The surface covered by this antibody Fv lay on a type II toxin-antitoxin system VapC family toxin from Acidobacteriota. It was made of several stretches of helix and two loops, mixing nonpolar side chains with acidic ones.

The target sequence: MSILLDTHVFIWAIGGENRLSKTARTLLEDPDEIIFLSAASSWEIAIKWSKGALDLPGNPGTFIPEAIAAARISKLSITIRDSCYVADLPFHHKDPFDRLLIAQAQANDLRIFTNDRSFKKYDVDVFWV

The starting heavy and light chains: VH: EVQLVESGGGLIQPGGSLRLSCVVSGFTVSDNFMSWIRQAPGKGLEWVSVILSDSIALYADSVKGRFTISRDSSQNTLYLQMNSLRAEDTAVYYCARRVGKFDAWGQGTLVTVSS VL: DIQMTQSPSPLSASVGDRVTITCQASQDIGTHLNWYQQKPGKAPKLLIHDASTLEAGVPSRFSGSGSGTDFTFTISSLQPEDIATYYCQQGYSPKTTFGGGTKVEIK

The predicted pose of the binder on its target:
């Protein structure tokens, strides 16, 4: 089962990895694991950076492609089908980025790496980082 | 008090190798983006590299494939391994905290590449 | 790569003069521009980040302004201790670049 990163887990993987458990770090460094970053996460990062709420090595349009290539992280695009599937989720919380990640994980049979307890309320495989 | 102290500079022949160290105190090296920046004698500042995580780094094109940035969190130390050195690598090498803006700097260590 | 062009270089002024240094980026960098002071034999020191925000402890005679491609650094009344080389630096790209520097001297 391939891995889908929560936005904050991605940030920790590239600049705060001691915030991750040893097991999480081992899985993220395993060359046999397929790891995805959703466009939903890059969108959230871009918003936070533009408001000054997130420190990055530079603009996300240049930085994120370089970082995911260096980390061997795969891109996951958002389809219209993915975005519409959010409508079928129960209303356990309000965060539109998290809800889209859950929808994508269900549609693509992915395990979500997160430290957010809200994800455990949904029908999705969660790995606690 | 934040301090960064570089060492390991010296005189080396072209094609040689050298490893620079930067010992950090007052903050944790692994909690920060850490960079190397160099300044050739009488010239301006040039960014060299940034470490993002233990396995992920970015490099200036002029040093890519020859230089390797790394760190040891247990010793709170940043490293720059410099291989295949060239005369144009002659510079004072600074370690600096962050990328994007460099809010703390070491005193620098001089690397001279000459026959 | 984003090229940063500083002017003037060098600059001579008298104590008490208003000193103005300009920095031009080869593309729009928003406000992601920083200014550094480097005294002879010393490491650079960050004075201003994000075009206009002074670092803590930096005297108020220093200021910065601008956005996009054109930026200005000003010393409102030059002091003897301000003899240094001043650098602009763009933080917009992960491959950050510096201006060529402006050496400020007392005439």
């Amino acid at each position: 089962m391939s891995i889908l990163l929560d936005t904050h887990v991605f940030i920790w993987a590239i600049g705060g990895e001691n915030r991750l458990s040893k097991t999480a770090r081992t899985l993220l460094e395993d060359p046999d694991e397929i790891i995805f970053l959703s466009a939903a996460s890059s969108w959230e990062i871009a918003i936070k950076w533009s408001k000054g709420a997130l420190d990055l090595p530079g603009n996300p349009g240049t930085f994120i492609p370089e970082a995911i290539a260096a980390a061997r992280i795969s891109k996951l695009s958002i389809t219209i089908r993915d975005s519409c599937y959010v409508a079928d989720l129960p209303f356990h919380h309000k965060d539109p980025f998290d809800r889209l990640l859950i929808a994508q994980a269900q549609a693509n049979d992915l395990r979500i790496f997160t430290n957010d307890r809200s994800f455990k309320k949904y029908d999705v495989d969660v790995f606690w980082v | 008090e934040v301090q960064l102290v570089e060492s390991g500079g010296g005189l080396i022949q072209p094609g040689g190798s050298l490893r620079l160290s930067c010992v950090v105190s007052g903050f944790t090296v692994s909690d920060n983006f850490m960079s190397w920046i160099r300044q050739a004698p009488g010239k301006g500042l040039e960014w060299v590299s940034v470490i993002l995580s233990d396995s992920i780094a970015l490099y200036a094109d002029s040093v890519k494939g020859r230089f390797t940035i790394s760190r040891d969190s247990s010793q709170n130390t940043l490293y720059l391994q410099m291989n295949s050195l060239r005369a144009e690598d002659t510079a004072v090498y600074y370690c600096a905290r962050r990328v994007g803006k460099f809010d703390a700097w070491g005193q620098g260590t001089l690397v001279t590449v000459s026959s | 790569d984003i090229q940063m062009t500083q002017s003037p270089s060098p600059l001579s002024a008298s104590v008490g003069d208003r000193v103005t240094i300009t920095c031009q980026a080869s593309q729009d960098i928003g406000t992601h521009l920083n200014w550094y002071q480097q005294k002879p034999g010393k490491a650079p020191k960050l004075l201003i980040h994000d075009a206009s925000t002074l670092e803590a402890g930096v005297p108020s005679r220093f200021s910065g302004s601008g956005s996009g491609t054109d930026f200005t650094f000003t010393i409102s009344s030059l002091q003897p201790e301000d003899i240094a080389t001043y650098y602009c630096q763009q933080g917009y790209s992960p491959k950050t670049t510096f201006g060529g520097g402006t050496k400020v001297e007392i005439k």

Every structure and outcome here was computed, and no affinity was measured. Binder residues carry the prefix H: or L:, target residues carry none, and numbering runs sequentially along each chain.

At the outset, H:Phe33 and L:Pro94 both lay against Pro57, H:Leu52 met Phe63, and the framework residue H:Arg71 formed a salt bridge with Glu17. Each candidate was built on the best design so far, the reference, and compared with it.

The first candidate combined H:S53F with L:P94G, and the predicted effect on affinity was severely detrimental. H:Ser53, in CDR-H2, had only grazed the target, whereas L:Pro94, in CDR-L3, had rested against Pro57, Gly58, Thr62 and Phe63. No reliable complex emerged, so crowding by the new ring and loss of the proline both remained possible causes.

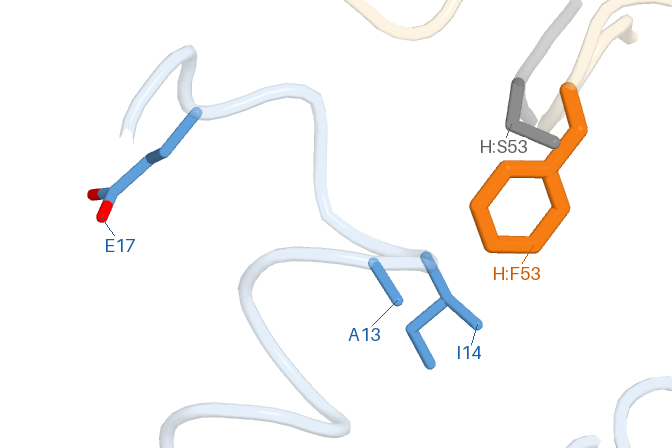
H:S53F beside Ala13, Ile14 and Glu17, with the old side chain gray, the new one orange and target residues blue. The close-ups each come from a single predicted structure, whose polar contacts are dashed; the text follows the consensus of the predictions, so the two can differ.

With L:G91N and L:S93L, the expected affinity trailed far behind that of the reference. Both original residues were small and skimmed the loop around Gly58. Larger side chains may not have fitted there, though the model could not place this candidate with confidence.

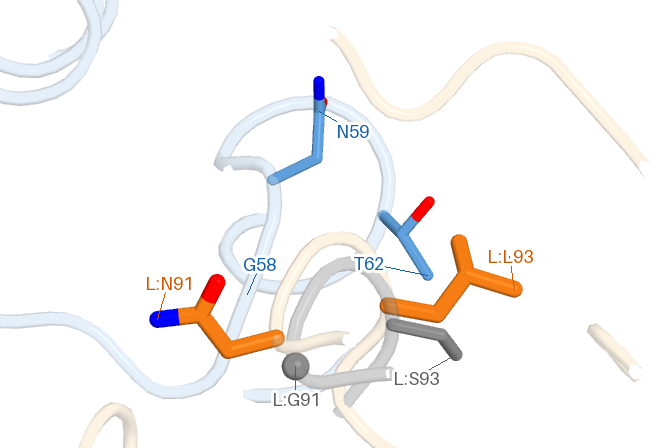
L:S93L and L:G91N near Gly58, Asn59 and Thr62.

According to the structural model, H:D31G with L:Y92F sharply decreased binding. H:Asp31, in CDR-H1, had hydrogen-bonded to Asn18, while L:Tyr92 had leaned on Trp49 and bonded to Asn59 through its backbone. The new arrangement was too uncertain to show which replacement mattered.

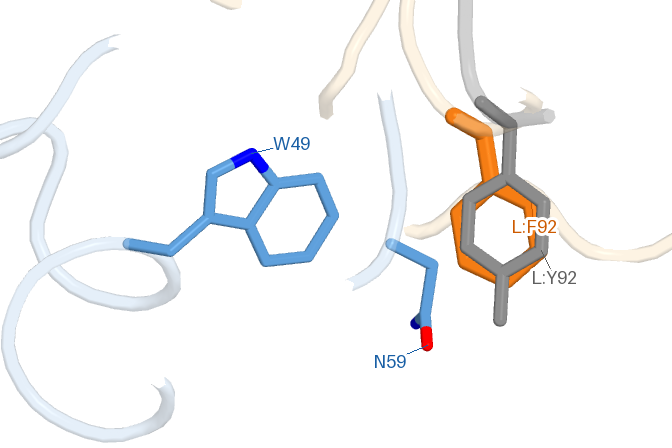
L:Y92F with Trp49 and Asn59.

H:R98Q came out as favorable for predicted binding and became the reference. This CDR-H3 position gave up a salt bridge with Asp55, and the glutamine instead lay against Pro57 and hydrogen-bonded to its backbone. H:Phe33, H:Leu52 and H:Ile56 gained contacts with Ile14, Ala67 and Ala70 respectively, although a few loop contacts were lost. The shorter, neutral side chain apparently let the heavy chain settle closer to the helices.

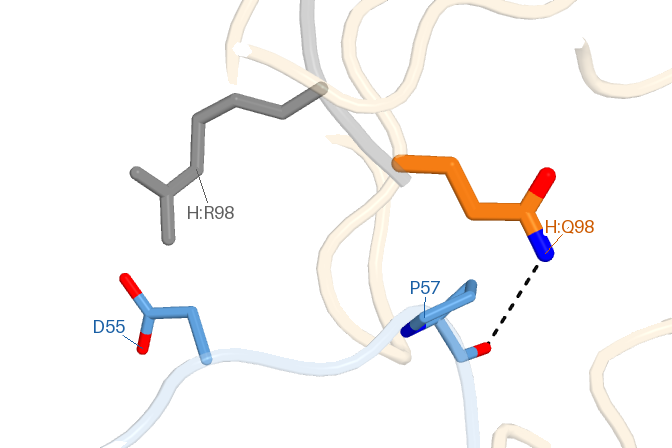
H:R98Q with Asp55 and Pro57.

With H:F33L and L:G91R, the modelled interaction was undermined. The CDR-H1 phenylalanine had spanned Ile14, Gly15, Leu56 and Pro57, but leucine reached only Pro57, and H:Gln98 lost its hold there. L:Arg91 added a salt bridge to Asp55 and a hydrogen bond to the Leu56 backbone, which seemingly could not make up for the losses.

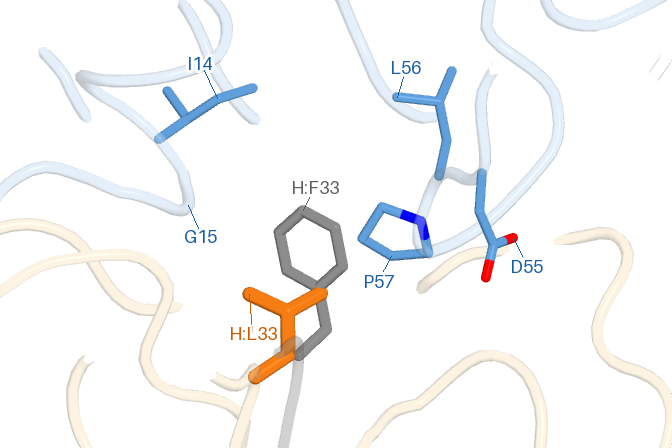
H:F33L with Ile14, Gly15, Asp55, Leu56 and Pro57.

The computed effect of H:L52Y with L:P94S was detrimental. The CDR-H2 tyrosine kept leucine's contacts with Phe63 and Ala67 and added Pro57, though H:Phe33 lost Ile14. The serine retained Pro57 but let go of Thr62, Phe63 and Glu66, so thinner coverage of that helix was a plausible cause.

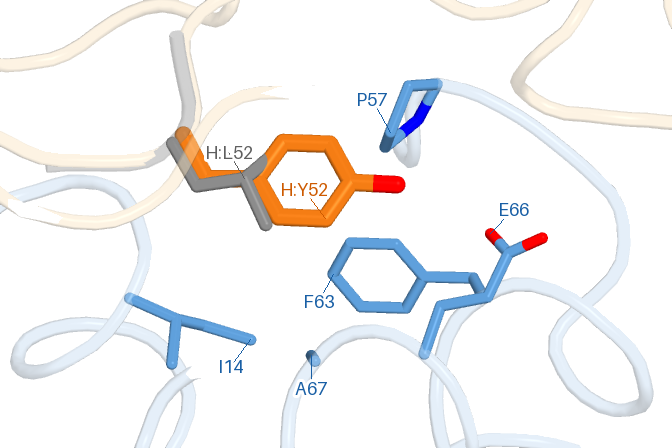
H:L52Y among Ile14, Pro57, Phe63, Glu66 and Ala67.

The predicted affinity conferred by H:D54T and H:G100K roughly equalled that of the reference, which stayed in place. Threonine removed a negative charge next to Glu17 and added a hydrogen bond to it. Lysine preserved the backbone bond from CDR-H3 to Leu56 and reached Trp49. The contacts did not explain why these apparent gains brought no advantage.

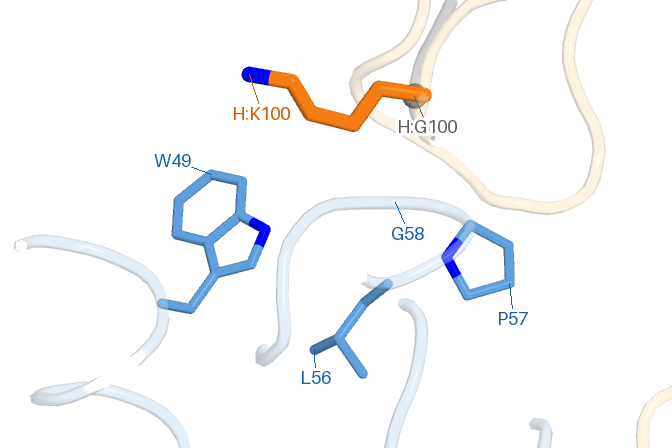
H:G100K with Trp49, Leu56, Pro57 and Gly58.

In the model, H:L52F with L:K95H greatly decreased binding. Position L:95 merely brushed Glu66 before and after. H:Phe52 kept Phe63 but traded Ala67 for Pro57, and H:Phe33 again lost Ile14. As with tyrosine, a rigid ring may have disturbed the fit of its neighbor.

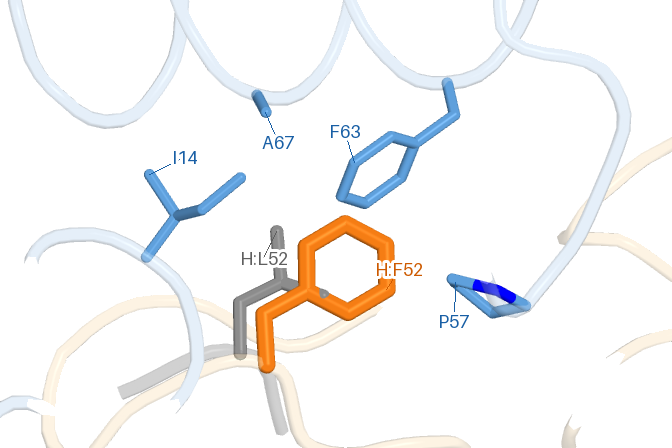
H:L52F with Ile14, Pro57, Phe63 and Ala67.

For H:D31N with H:V99T, the predicted effect on binding was favorable, and both were carried into a new reference. Position H:31 remained at the fringe near Gly15, and H:Thr99 sat against Asp55 as valine had. Shedding a negative charge near Glu17 and placing a hydroxyl beside Asp55 were both chemically reasonable, but the contacts changed too little to explain the gain.

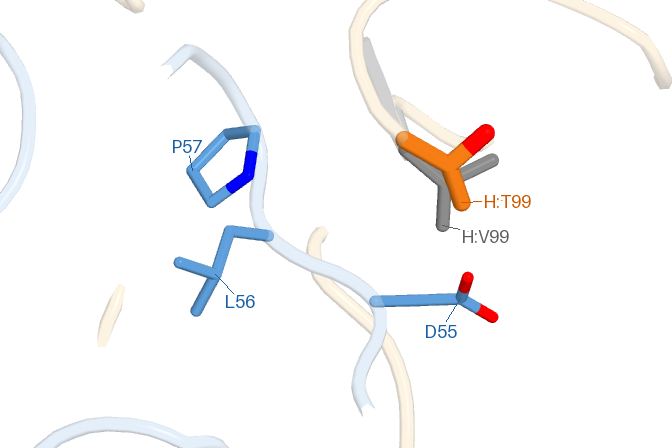
H:V99T beside Asp55, Leu56 and Pro57.

H:F33Y and H:T99G together undermined the computed interaction. Tyrosine held Gly15, Leu56 and Pro57 but lost Ile14 and Phe63, perhaps because its hydroxyl suited those nonpolar partners poorly. Glycine left no side chain to meet Asp55, and the bond from H:Gln98 to Pro57 also disappeared.

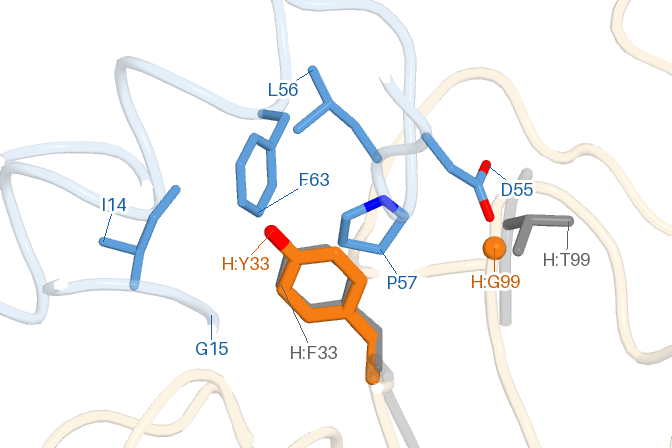
H:F33Y and H:T99G with Ile14, Gly15, Asp55, Leu56, Pro57 and Phe63.

The expected effect of H:I56R alone was strongly detrimental. The CDR-H2 isoleucine had covered Ala70 and Ala71. Arginine kept Ala70 and formed a salt bridge with Glu66, but Ala71 was abandoned, H:Leu52 lost Ala67 and H:Phe33 lost Leu56. This alanine-rich helix face appeared to need a compact hydrophobic partner more than a charge pair.

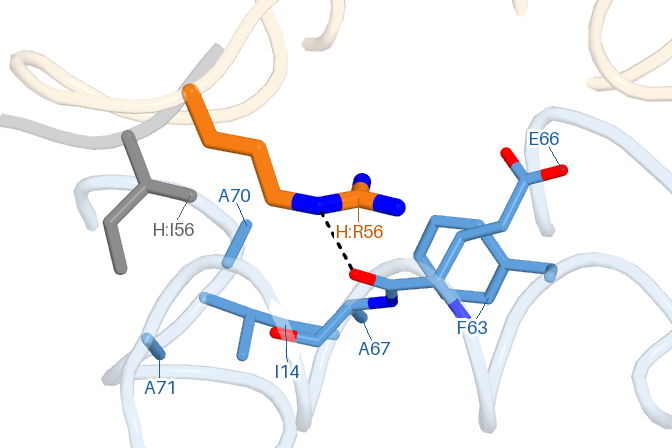
H:I56R with Ile14, Phe63, Glu66, Ala67, Ala70 and Ala71.

With H:T99I and L:Y92N, the modelled affinity about matched that of the reference, and neither was kept. Isoleucine still met Asp55. Asparagine retained the backbone bonds to Asn59 and Thr62 and exchanged the ring's packing for another hydrogen bond to Asn59, suggesting that L:92 did not strictly need an aromatic side chain.

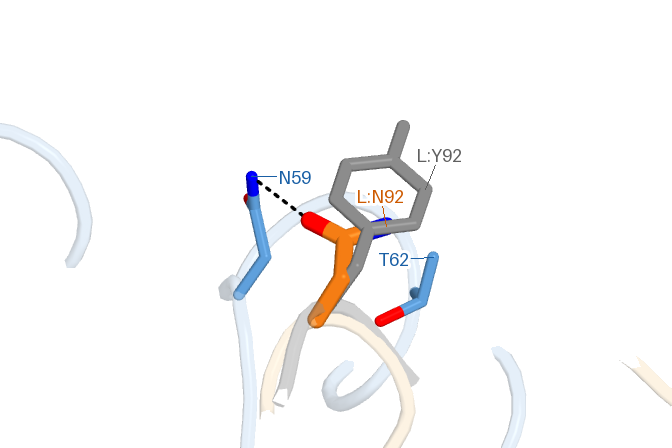
L:Y92N with Asn59 and Thr62.

According to the prediction, H:F33L with H:S55K decreased binding by a wide margin. The lysine reached Glu29 without forming a salt bridge. Leucine once more touched only Pro57, giving up Ile14, Gly15, Leu56 and Phe63, and H:Gln98 again lost its hydrogen bond. The repetition pointed to the missing ring, although leucine was never tested alone.

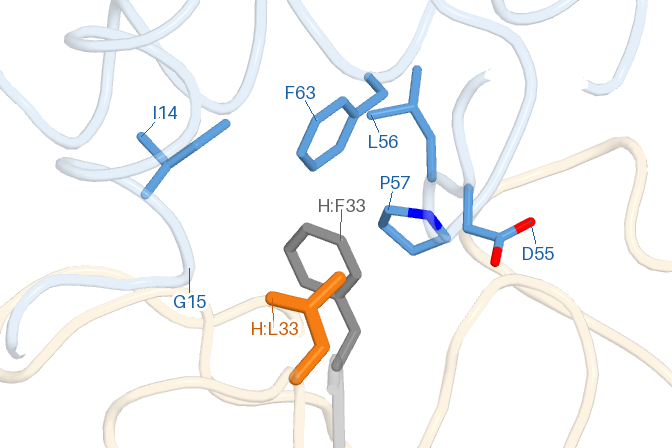
H:F33L with Ile14, Gly15, Asp55, Leu56, Pro57 and Phe63.

H:L52S with H:T99F registered as highly unfavorable for computed binding. Leucine had bridged Ile14, Phe63 and Ala67, whereas serine bonded to the Ile14 backbone and packed only against Phe63. H:Phe99 stayed beside Asp55, but H:Gly100 lost its backbone bond to Leu56. An underfilled hydrophobic patch and a crowded CDR-H3 could each have contributed.

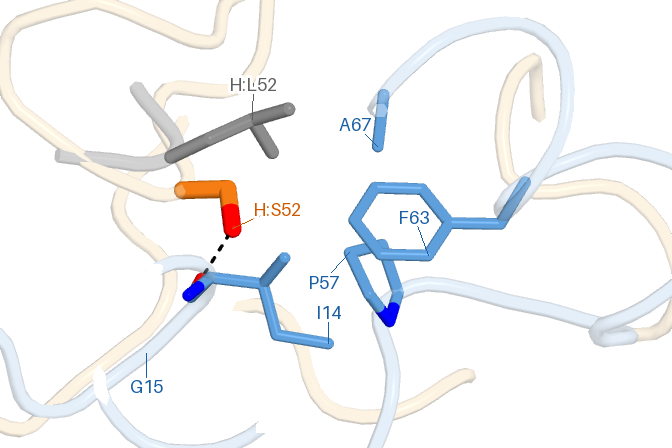
H:L52S among Ile14, Gly15, Pro57, Phe63 and Ala67.

H:S30G and H:S53T weakened the predicted interaction. Threonine gained contacts with Ile14 and Glu17, including a hydrogen bond to the latter, but the backbone bond from H:30 to Glu17 vanished. Glycine may have made CDR-H1 too flexible to hold it.

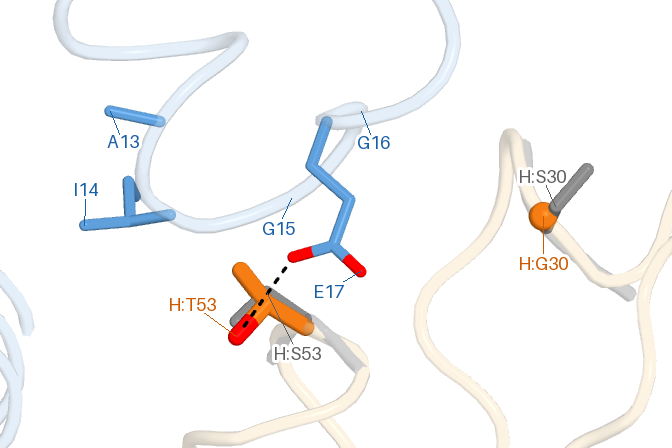
H:S53T and H:S30G with Ala13, Ile14, Gly15, Gly16 and Glu17.

The modelled effect of L:P94S on its own was detrimental. As before, serine kept Pro57 and lost Thr62, Phe63 and Glu66, and small gains in the heavy chain did not compensate. With the replacement now isolated, the likely lesson was that L:94 needed enough nonpolar bulk to reach the helix.

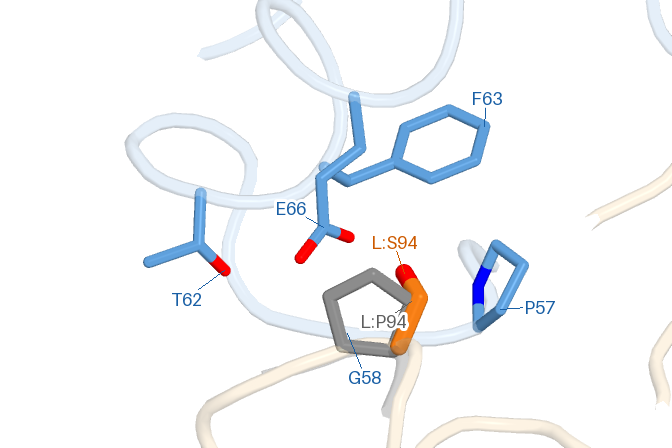
L:P94S with Pro57, Gly58, Thr62, Phe63 and Glu66.

The predicted affinity conferred by H:D54S and L:P94F exceeded that of the reference, and both were kept. H:Asp54 had no stable contact by this stage, whereas serine hydrogen-bonded to Glu17 through both backbone and side chain. Phenylalanine covered the same four residues as proline, presumably with more surface, and H:Leu58 gained Phe63. The credit could not be divided between the two.

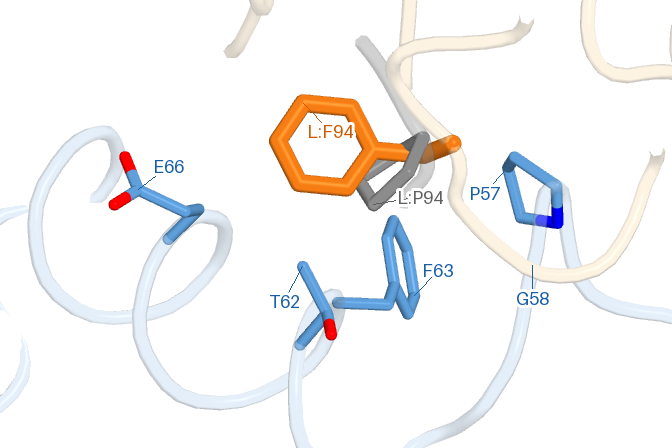
L:P94F with Pro57, Gly58, Thr62, Phe63 and Glu66.

That candidate was the best overall, carrying H:D31N, H:D54S, H:R98Q, H:V99T and L:P94F. Its interface was modelled confidently, and its predicted binding was far better than that of the starting design.

The final sequences: VH: EVQLVESGGGLIQPGGSLRLSCVVSGFTVSNNFMSWIRQAPGKGLEWVSVILSSSIALYADSVKGRFTISRDSSQNTLYLQMNSLRAEDTAVYYCARQTGKFDAWGQGTLVTVSS VL: DIQMTQSPSPLSASVGDRVTITCQASQDIGTHLNWYQQKPGKAPKLLIHDASTLEAGVPSRFSGSGSGTDFTFTISSLQPEDIATYYCQQGYSFKTTFGGGTKVEIK

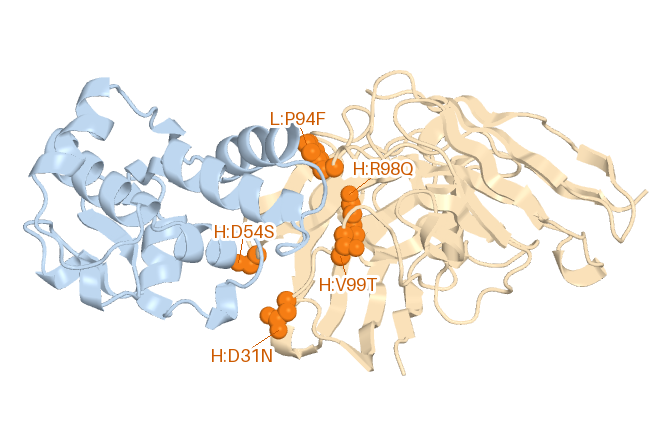
The whole final complex, with the target pale blue, the binder pale orange and side chains that differ from the start as orange spheres.

Taken together, the predictions favored close nonpolar coverage of Ile14, Pro57, Phe63 and the helix alanines. That meant phenylalanine at H:33, leucine at H:52, isoleucine at H:56, and proline or phenylalanine at L:94. Around this core they favored neutral polar groups: glutamine at H:98 for the Pro57 backbone and, on evidence from paired replacements, asparagine at H:31, serine at H:54 and threonine at H:99. The salt bridge from H:Arg71 to Glu17 and the backbone bond from L:92 to Asn59 were present at both start and finish.

They disfavored shrinking the core side chains, putting a ring at H:52, and, less certainly, introducing glycine into the contacting loops or enlarging L:Gly91 and L:Ser93. Above all, salt bridges to Asp55 or Glu66 were not predicted to pay when they came at the expense of nonpolar contact.